An isoleucine one step from the end of the chain, with glutamates close by on either side, marks this site on the bacterial RNA-binding protein KhpA. The site spans strands that mix acidic and hydrophobic side chains, along with a helical surface bearing arginines.

Target sequence: MGEQSQSVDVRALIEQIAKALVDAPEEVSVEQIEGETTVFELTVAPDDLGKVIGRQGRVARALRALVGAAGIRARKRFGLEIIE

The binder is a 126-residue nanobody that starts as: EVQLLESGGGEVQPGGSLRLSCAASGFTIRTNSMSWYRQAPGKQREWVSTIWASGSTAYAESVKGRFTISRDNAKNTLYLQMSSLRAEDTAVYYCAAVVYVGDDDDDETSYSKRYWGQGTLVTVKP

Structure prediction before any mutation:
Amino acid sequence: MGEQSQSVDVRALIEQIAKALVDAPEEVSVEQIEGETTVFELTVAPDDLGKVIGRQGRVARALRALVGAAGIRARKRFGLEIIE
Amino acid sequence: EVQLLESGGGEVQPGGSLRLSCAASGFTIRTNSMSWYRQAPGKQREWVSTIWASGSTAYAESVKGRFTISRDNAKNTLYLQMSSLRAEDTAVYYCAAVVYVGDDDDDETSYSKRYWGQGTLVTVKP
């Protein structure tokens, strides 16, 4: 098992970023579901949805780009679902 | 209105099999991800399996090789075939959907909403 190659916990990183953006950080959760594509499911309080989407989707697009880039480095397909 | 209605639960002996169904309405399962979760008495709800729009599947380690998630897109119905059942599989099983809420003209503001069924009880006798 190549445990040394997994020094970055992307689930936790997404969680920390989302908590920094929202008014109810205690309602933030991220579940990692591993299949052919690893999907991170980010859940926030309903009133915080706009904060993780951002104006014109700017925040969501940045988060999805970051997650995708992390997948390229890990040689895996990563996806992000933002869930209200 | 999105609705998920589970059925197929019941009592079974260890080593037995059951097939759970989840009839969906208000959205099309083909283009969304569908999952099964379960909640044993006194425990938190735990993820069991997911099937994505692509047809790809994933399973919790505790059920791999024993459970198979599938769907019938024409009937808009999700299934969980359970085999080699054990006492620790006793739980209420919930169907869940993550349904895309997006504007066809503006993917940048898209997100999803999770919906839950009412649950169906599976009891595996000790």

All structures and effects on binding here are computed rather than measured, and may be mistaken. Numbering is sequential along each chain and follows no antibody scheme.

At the start, the binder's CDR3 loop pairs with the target's last strand, Ser112 forming backbone hydrogen bonds with target Ile82 and Glu84. Binder Val98 and Arg114 rest on that isoleucine, Ile83, while binder Trp47 and Trp52 cover target Ile33. Each mutant is made from the best design so far, called the parent, and compared with it.

Q: Does changing serine 110 to arginine hurt binding?

A: No, it is predicted to help, and this mutant becomes the parent. This CDR3 residue keeps its backbone hydrogen bond to target Arg64 and adds a salt bridge to target Glu81. The new attraction probably outweighs the cost of putting a positive charge near Arg64.

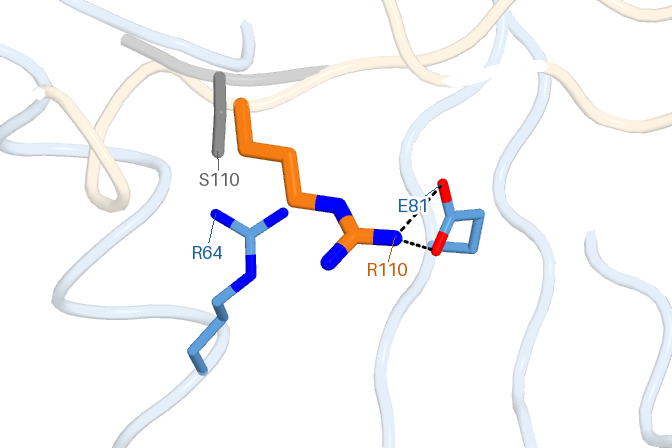
Serine 110 to arginine, with the old side chain in gray, the new one in orange, and target Arg64 and Glu81 in blue. The close-ups each come from a single predicted structure, whose polar contacts are dashed; some don't hold up in repeat predictions, and the text doesn't count them.

Q: Can the arginine 114 to lysine mutant out-bind the parent?

A: Yes, in the prediction it can, and the edit is kept. Arginine at this CDR3 position forms a salt bridge with target Glu41 and lies against Ile83. Lysine does the same and also pairs with target Glu31, so its compact charged tip may fit better between the glutamates.

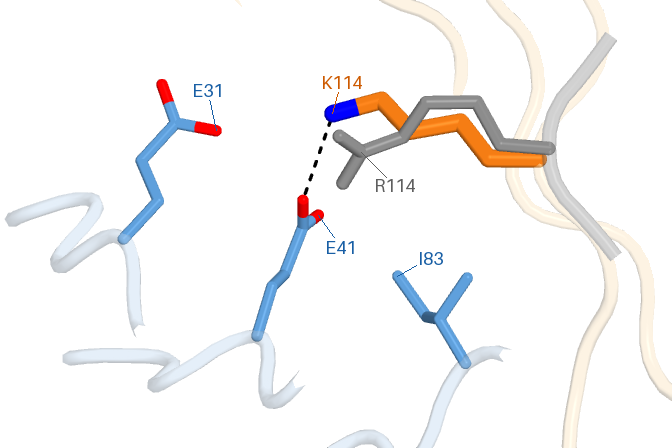
Arginine 114 to lysine, beside target Glu31, Glu41 and Ile83.

Q: What happens to binding if we go with alanine 58 to histidine?

A: Predicted binding gets much weaker, so alanine stays. In CDR2, alanine only grazes target Glu34 and Gly35, whereas histidine presses against them. Binder Trp52 gains a hydrogen bond to the Glu34 backbone, but binder Trp47, Lys113 and Lys114 lose their packing on target Ile33, Glu84 and Ile83, respectively. The larger ring may nudge the binder out of position.

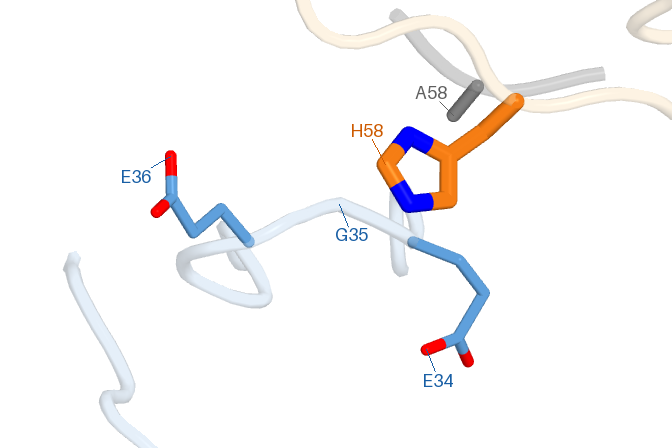
Alanine 58 to histidine, beside target Glu34, Gly35 and Glu36.

Q: I only have budget for mutants that improve binding. Does arginine 30 to serine qualify?

A: It doesn't; computed binding is about flat, and the parent stands. Neither side chain at this CDR1 position makes lasting contact with the target, which likely explains the indifference.

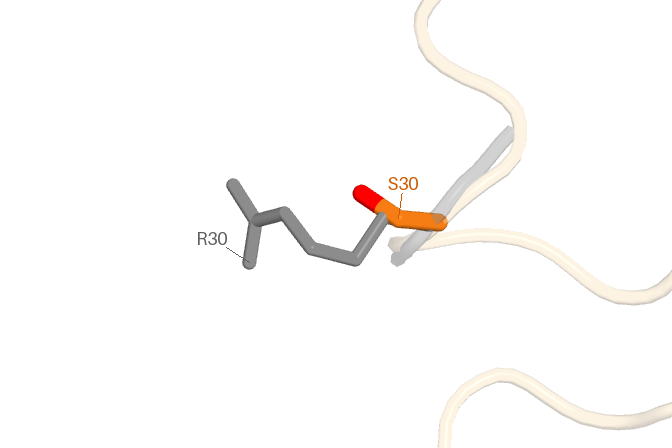
Arginine 30 to serine, with no target residue near enough to draw.

Q: How would you sum up the effect of serine 112 to leucine?

A: Greatly reduced binding is predicted, and the edit is dropped. The backbone pairing survives, but serine's hydrogen bond to target Glu81 gives way to packing against Glu81 and Ile83. Binder Tyr37, Trp52 and Val98 also lose contacts with target Glu31, Val39 and Ile83, respectively. A branched, nonpolar side chain seems a poor fit beside this carboxylate.

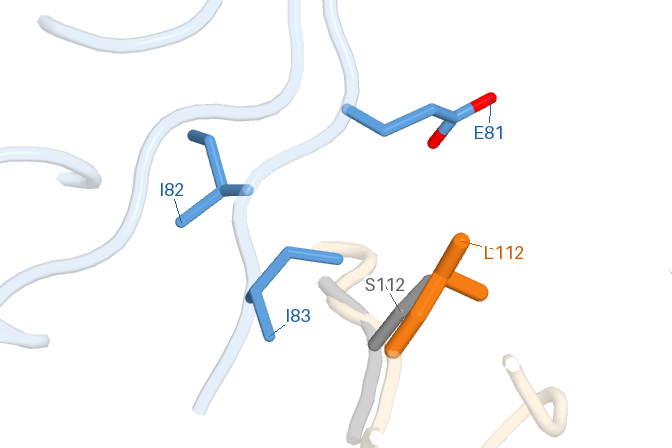
Serine 112 to leucine, with target Glu81, Ile82 and Ile83.

Q: Do valine 98 to tyrosine and tyrosine 100 to arginine together hurt binding?

A: Yes, they hurt predicted binding badly, and neither is kept. In CDR3, Val98 touches target Glu81 and Ile83; tyrosine keeps Ile83 but trades Glu81 for packing and a hydrogen bond with Glu41. Binder position 100 has no stable contact either way. Elsewhere, binder Arg110 settles against target Arg64 and binder Lys113 leaves target Glu84. These shifts neither explain so large a loss nor single out one edit.

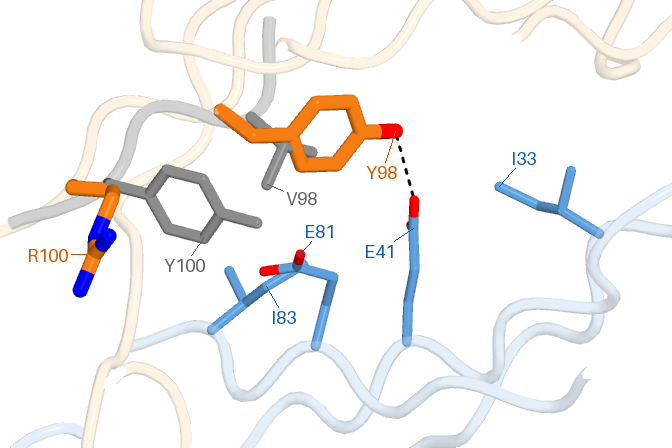
Valine 98 to tyrosine and tyrosine 100 to arginine, with target Ile33, Glu41, Glu81 and Ile83.

Q: Can a mutant with aspartate 103 to glycine and glutamate 108 to valine out-bind the parent?

A: Yes, it is expected to, and both CDR3 edits carry forward. Binder Glu108, paired with target Arg61 in the starting design, has no lasting contact in this parent. Valine nestles against target Gly57 and Arg61, and both it and binder Asp107 gain backbone hydrogen bonds to target Arg64, though binder Lys114 slips off Ile83. Binder position 103 stays unengaged. Closer seating on the helical surface may be the reason, but glycine's flexibility or the reduced negative charge could also contribute.

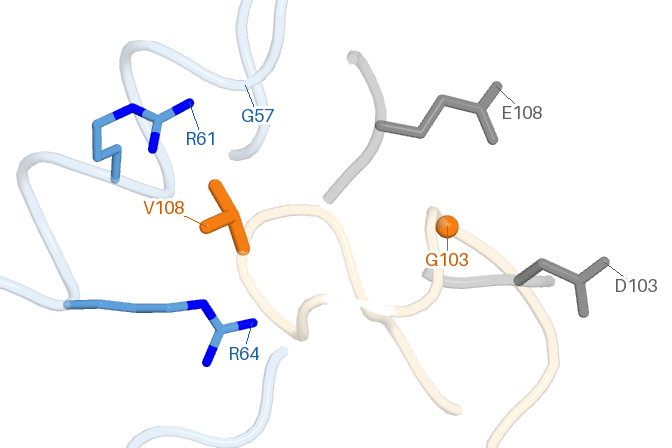
Glutamate 108 to valine and aspartate 103 to glycine, with the old binder laid onto the new pose near target Gly57, Arg61 and Arg64.

Q: What happens if we go with valine 108 to tyrosine?

A: Nothing really; modelled binding is roughly unchanged, and valine stays. Tyrosine still leans on target Arg61, but the Gly57 contact goes, as do the backbone bonds from binder positions 107 and 108 to target Arg64. Those contacts appear dispensable here, perhaps because the broad ring compensates.

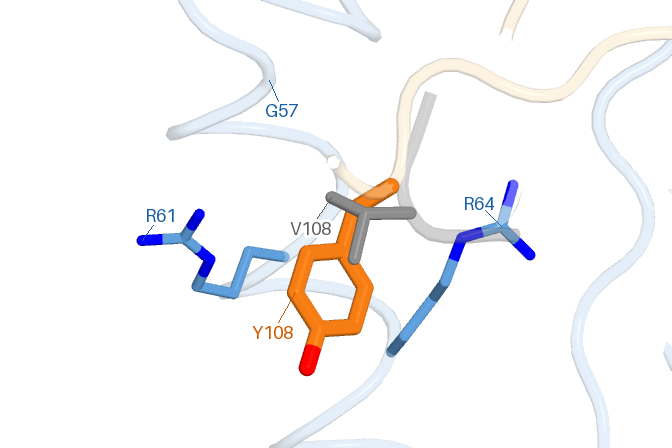
Valine 108 to tyrosine, near target Gly57, Arg61 and Arg64.

Q: If I can only afford improvements, does tryptophan 52 to leucine with valine 108 to tyrosine qualify?

A: It doesn't; predicted binding goes down. In CDR2, Trp52 spans target Ile33, Gly35 and Val39, while leucine reaches only Val39. Binder Tyr108 lies against target Arg61 and Arg64, where valine lies against Gly57 and Arg61. Since that tyrosine is about neutral alone, the loss of tryptophan's wide surface is the likelier cause.

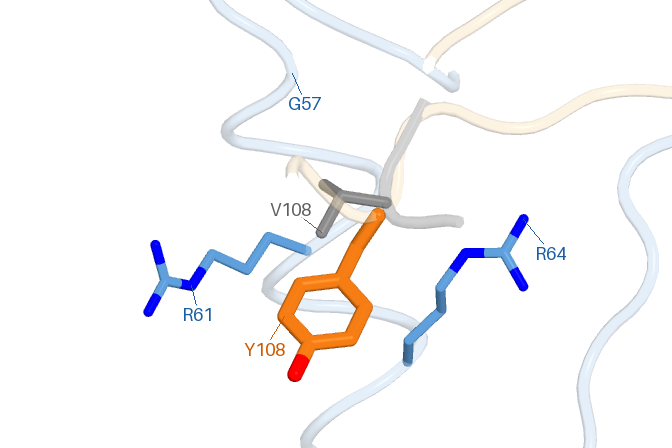
The valine 108 to tyrosine edit of this pair, with target Gly57, Arg61 and Arg64.

Q: In short, what follows from tryptophan 52 to phenylalanine plus valine 108 to glutamate?

A: Reduced binding, as computed, so the parent is retained. Binder Phe52 holds target Val39 but lets go of Ile33 and Gly35. Binder Glu108 keeps the backbone bond to target Arg64 and packs there instead of on Gly57 and Arg61. Either change could account for the decline.

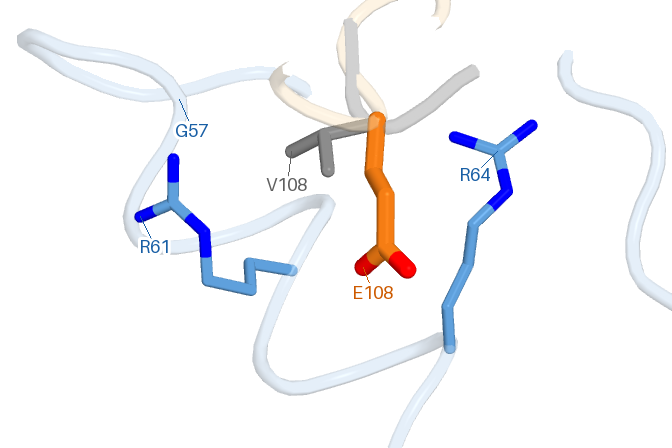
The valine 108 to glutamate edit, with target Gly57, Arg61 and Arg64.

Q: Does tyrosine 111 to proline hurt binding?

A: Yes, the predicted damage is large, and tyrosine stays. Both residues touch target Leu49, Ile82 and Glu84, but the neighboring part of CDR3 shifts: binder Thr109 moves from target Ile53 to Gly57, and binder Val108 and Asp107 lose their holds on Gly57 and Arg64. Proline offers less surface and restricts the backbone, which may distort this stretch.

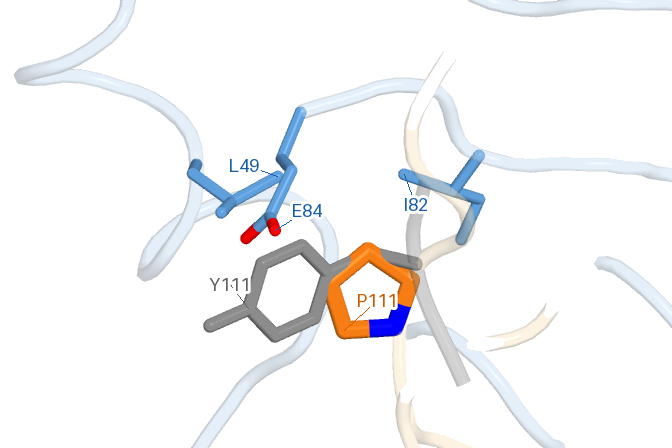
Tyrosine 111 to proline, among target Leu49, Ile82 and Glu84.

Q: Can aspartate 107 to serine with arginine 110 to isoleucine beat the parent?

A: No, its modelled binding falls short. Binder Asp107 makes a backbone hydrogen bond to target Arg64, which serine merely brushes. Binder Ile110 keeps its own backbone bond to Arg64, and binder Val108 gains contact with target Ala60. Losing positive charge near target Glu81 might matter, but the earlier salt bridge is no longer evident in this parent, so the cause is uncertain.

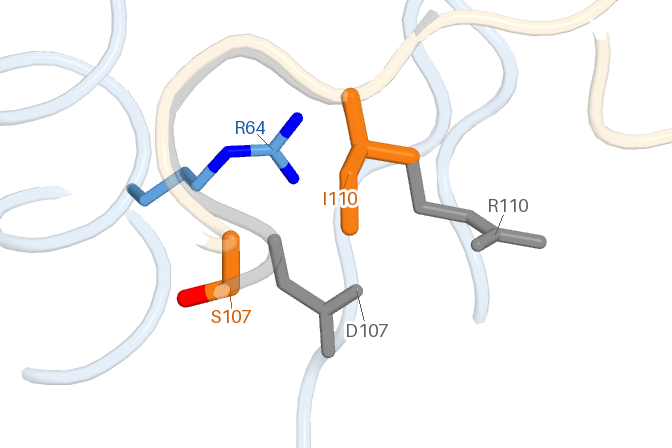
Arginine 110 to isoleucine and aspartate 107 to serine, beside target Arg64.

Q: What happens with lysine 113 to isoleucine and lysine 114 to histidine?

A: Binding is predicted to get far weaker, and both are discarded. In the parent's CDR3, Lys113 only skims target Ile83 and Glu84, while Lys114 bridges target Glu31 and Glu41. The mutant cannot be placed reliably, so its contacts are unknown. Shorter, mostly uncharged histidine would plausibly serve those glutamates poorly, though the two edits are not separated.

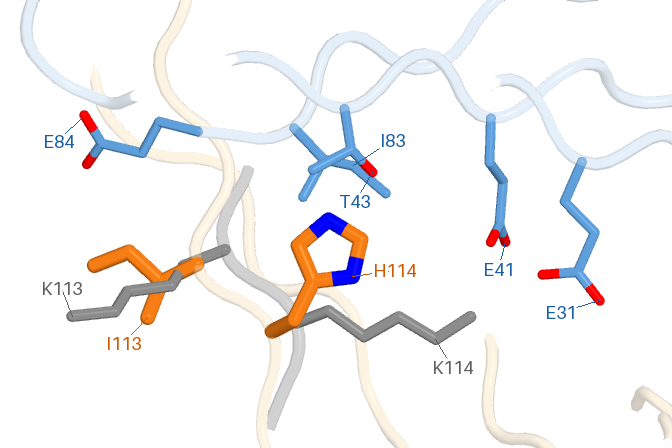
Lysine 114 to histidine and lysine 113 to isoleucine, laid onto the parent's pose near target Glu31, Glu41, Ile83 and Glu84.

Q: My budget covers only gains in binding. Does serine 112 to aspartate with lysine 113 to valine qualify?

A: It doesn't; expected binding drops sharply. No trustworthy arrangement of the complex emerges. Aspartate would put a negative charge where serine hydrogen-bonds to target Glu81, and valine removes a nearby positive charge, so repulsion is a reasonable guess.

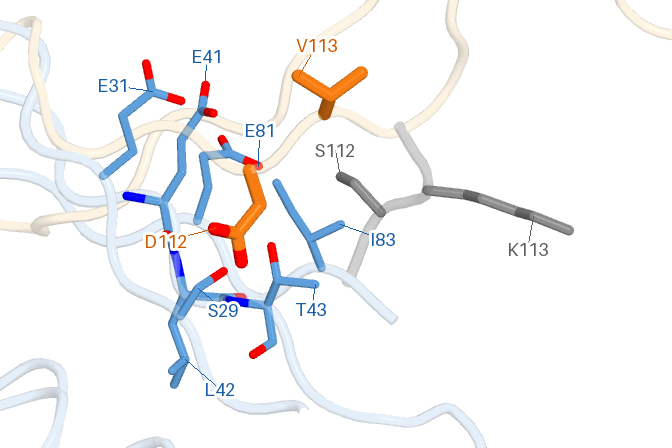
Serine 112 to aspartate and lysine 113 to valine, laid onto the parent's pose near target residues including Glu41, Glu81 and Ile83.

Q: What is the net effect of threonine 50 to tryptophan and arginine 110 to tyrosine?

A: Much reduced binding in the prediction, so neither is adopted. In CDR2, Trp50 packs against target Ile33, which threonine hardly reaches. Binder Tyr110 rests on target Arg64 but lacks arginine's backbone bond to it. Binder Asp107 also loses its bond to Arg64, and binder Thr109 leaves target Ile53 for Gly57. Either bulky ring could be unseating CDR3.

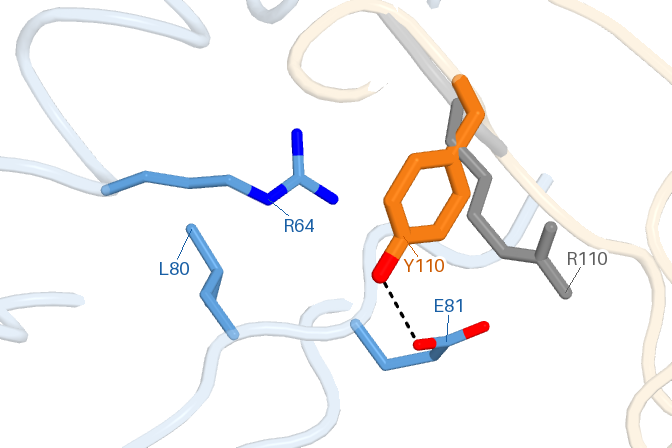
The arginine 110 to tyrosine edit, with target Arg64, Leu80 and Glu81.

Q: Do tyrosine 111 to phenylalanine and serine 112 to glycine hurt binding?

A: Yes, computed binding suffers, and the parent stands. Phenylalanine retains the contacts with target Leu49, Ile82 and Glu84. Glycine preserves the backbone pairing but has no side chain to bond with target Glu81. That missing bond or a looser backbone could be responsible, though a role for tyrosine's hydroxyl cannot be excluded.

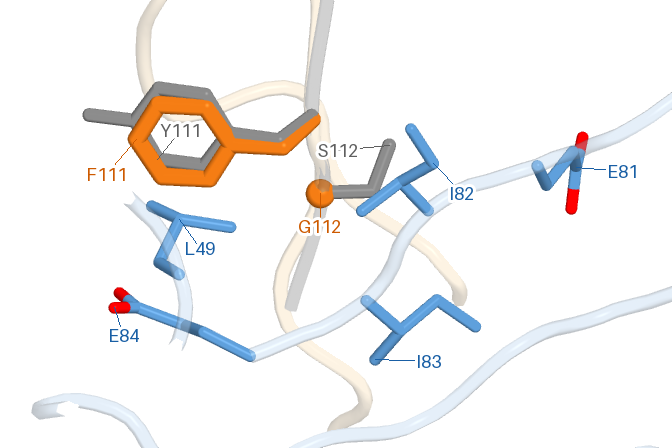
Tyrosine 111 to phenylalanine and serine 112 to glycine, with target Leu49 and Glu81 through Glu84.

Q: Can tryptophan 52 to phenylalanine with lysine 114 to arginine out-bind the parent?

A: No, it is predicted to fall short. Binder Phe52 touches target Ile33 and Val39 but misses Gly35. Binder Arg114 keeps the salt bridge to target Glu41 and picks up Ile83, but gives up Glu31. This reverses an earlier favorable edit, and the smaller ring may add to the cost.

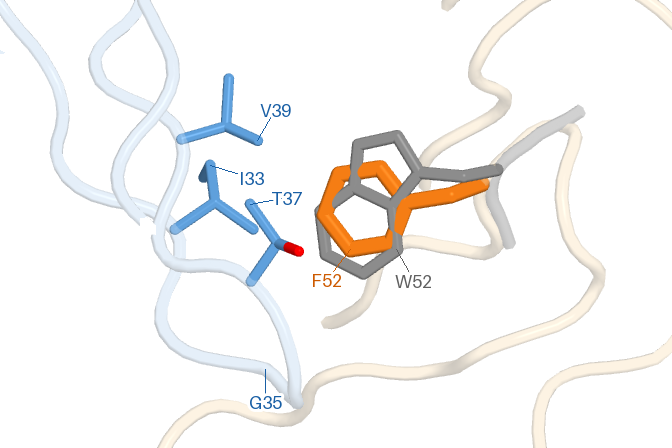
The tryptophan 52 to phenylalanine edit, with target Ile33, Gly35, Thr37 and Val39.

Q: What happens if we go with serine 112 to asparagine?

A: Very little; predicted binding is about the same, and serine stays. Asparagine maintains the backbone pairing and the hydrogen bond to target Glu81, adding one to the Ile82 backbone, while binder Lys114 regains Ile83. A small, neutral hydrogen-bond donor seems to be enough here.

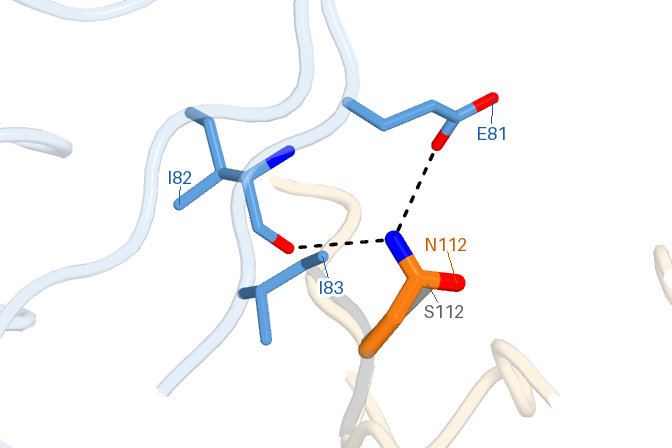
Serine 112 to asparagine, with target Glu81, Ile82 and Ile83.

The best design overall combines serine 110 to arginine, arginine 114 to lysine, aspartate 103 to glycine and glutamate 108 to valine. It is predicted to bind far better than the starting design, and its interface is modelled with confidence.

Final sequence: EVQLLESGGGEVQPGGSLRLSCAASGFTIRTNSMSWYRQAPGKQREWVSTIWASGSTAYAESVKGRFTISRDNAKNTLYLQMSSLRAEDTAVYYCAAVVYVGGDDDDVTRYSKKYWGQGTLVTVKP

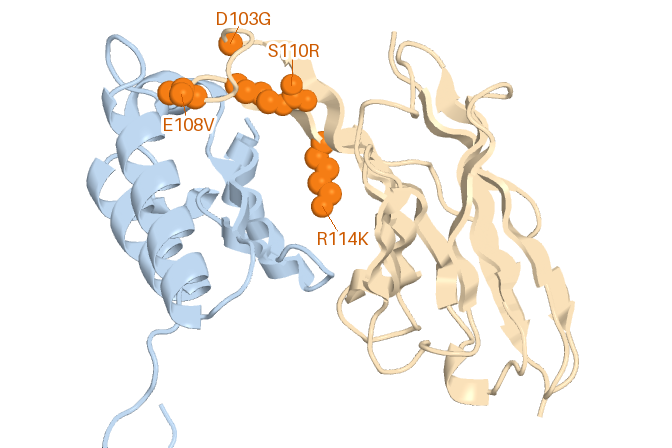
The whole final complex, with the target in pale blue, the binder in pale orange and the side chains that differ from the start as orange spheres.

Q: What does this target want from a binder?

A: The predictions favor a CDR3 that pairs backbone to backbone with target Ile82 and Glu84. In that loop, they favor serine or asparagine at 112 to bond with target Glu81, tyrosine at 111 against target Leu49 and Ile82, arginine at 110, and lysine at 114 between target Glu31 and Glu41. With glycine at binder position 103, either valine or tyrosine at 108 suits the surface around target Arg61. Outside CDR3, they favor binder Trp52 across target Ile33, Gly35 and Val39, while the unedited framework residues Tyr37 and Trp47 meet target Glu31 and Ile33.

In the binder, they argue against histidine at 58, proline at 111 and leucine at 112. Less certainly, because the evidence comes from paired edits, they disfavor smaller side chains at 52, large rings at 50, 98 or 110, aspartate or glycine at 112, and loss of positive charge at 110, 113 or 114. Added bulk often makes a local contact while costing others elsewhere, so the predictions favor side chains that complement the target and leave the rest of the interface well seated.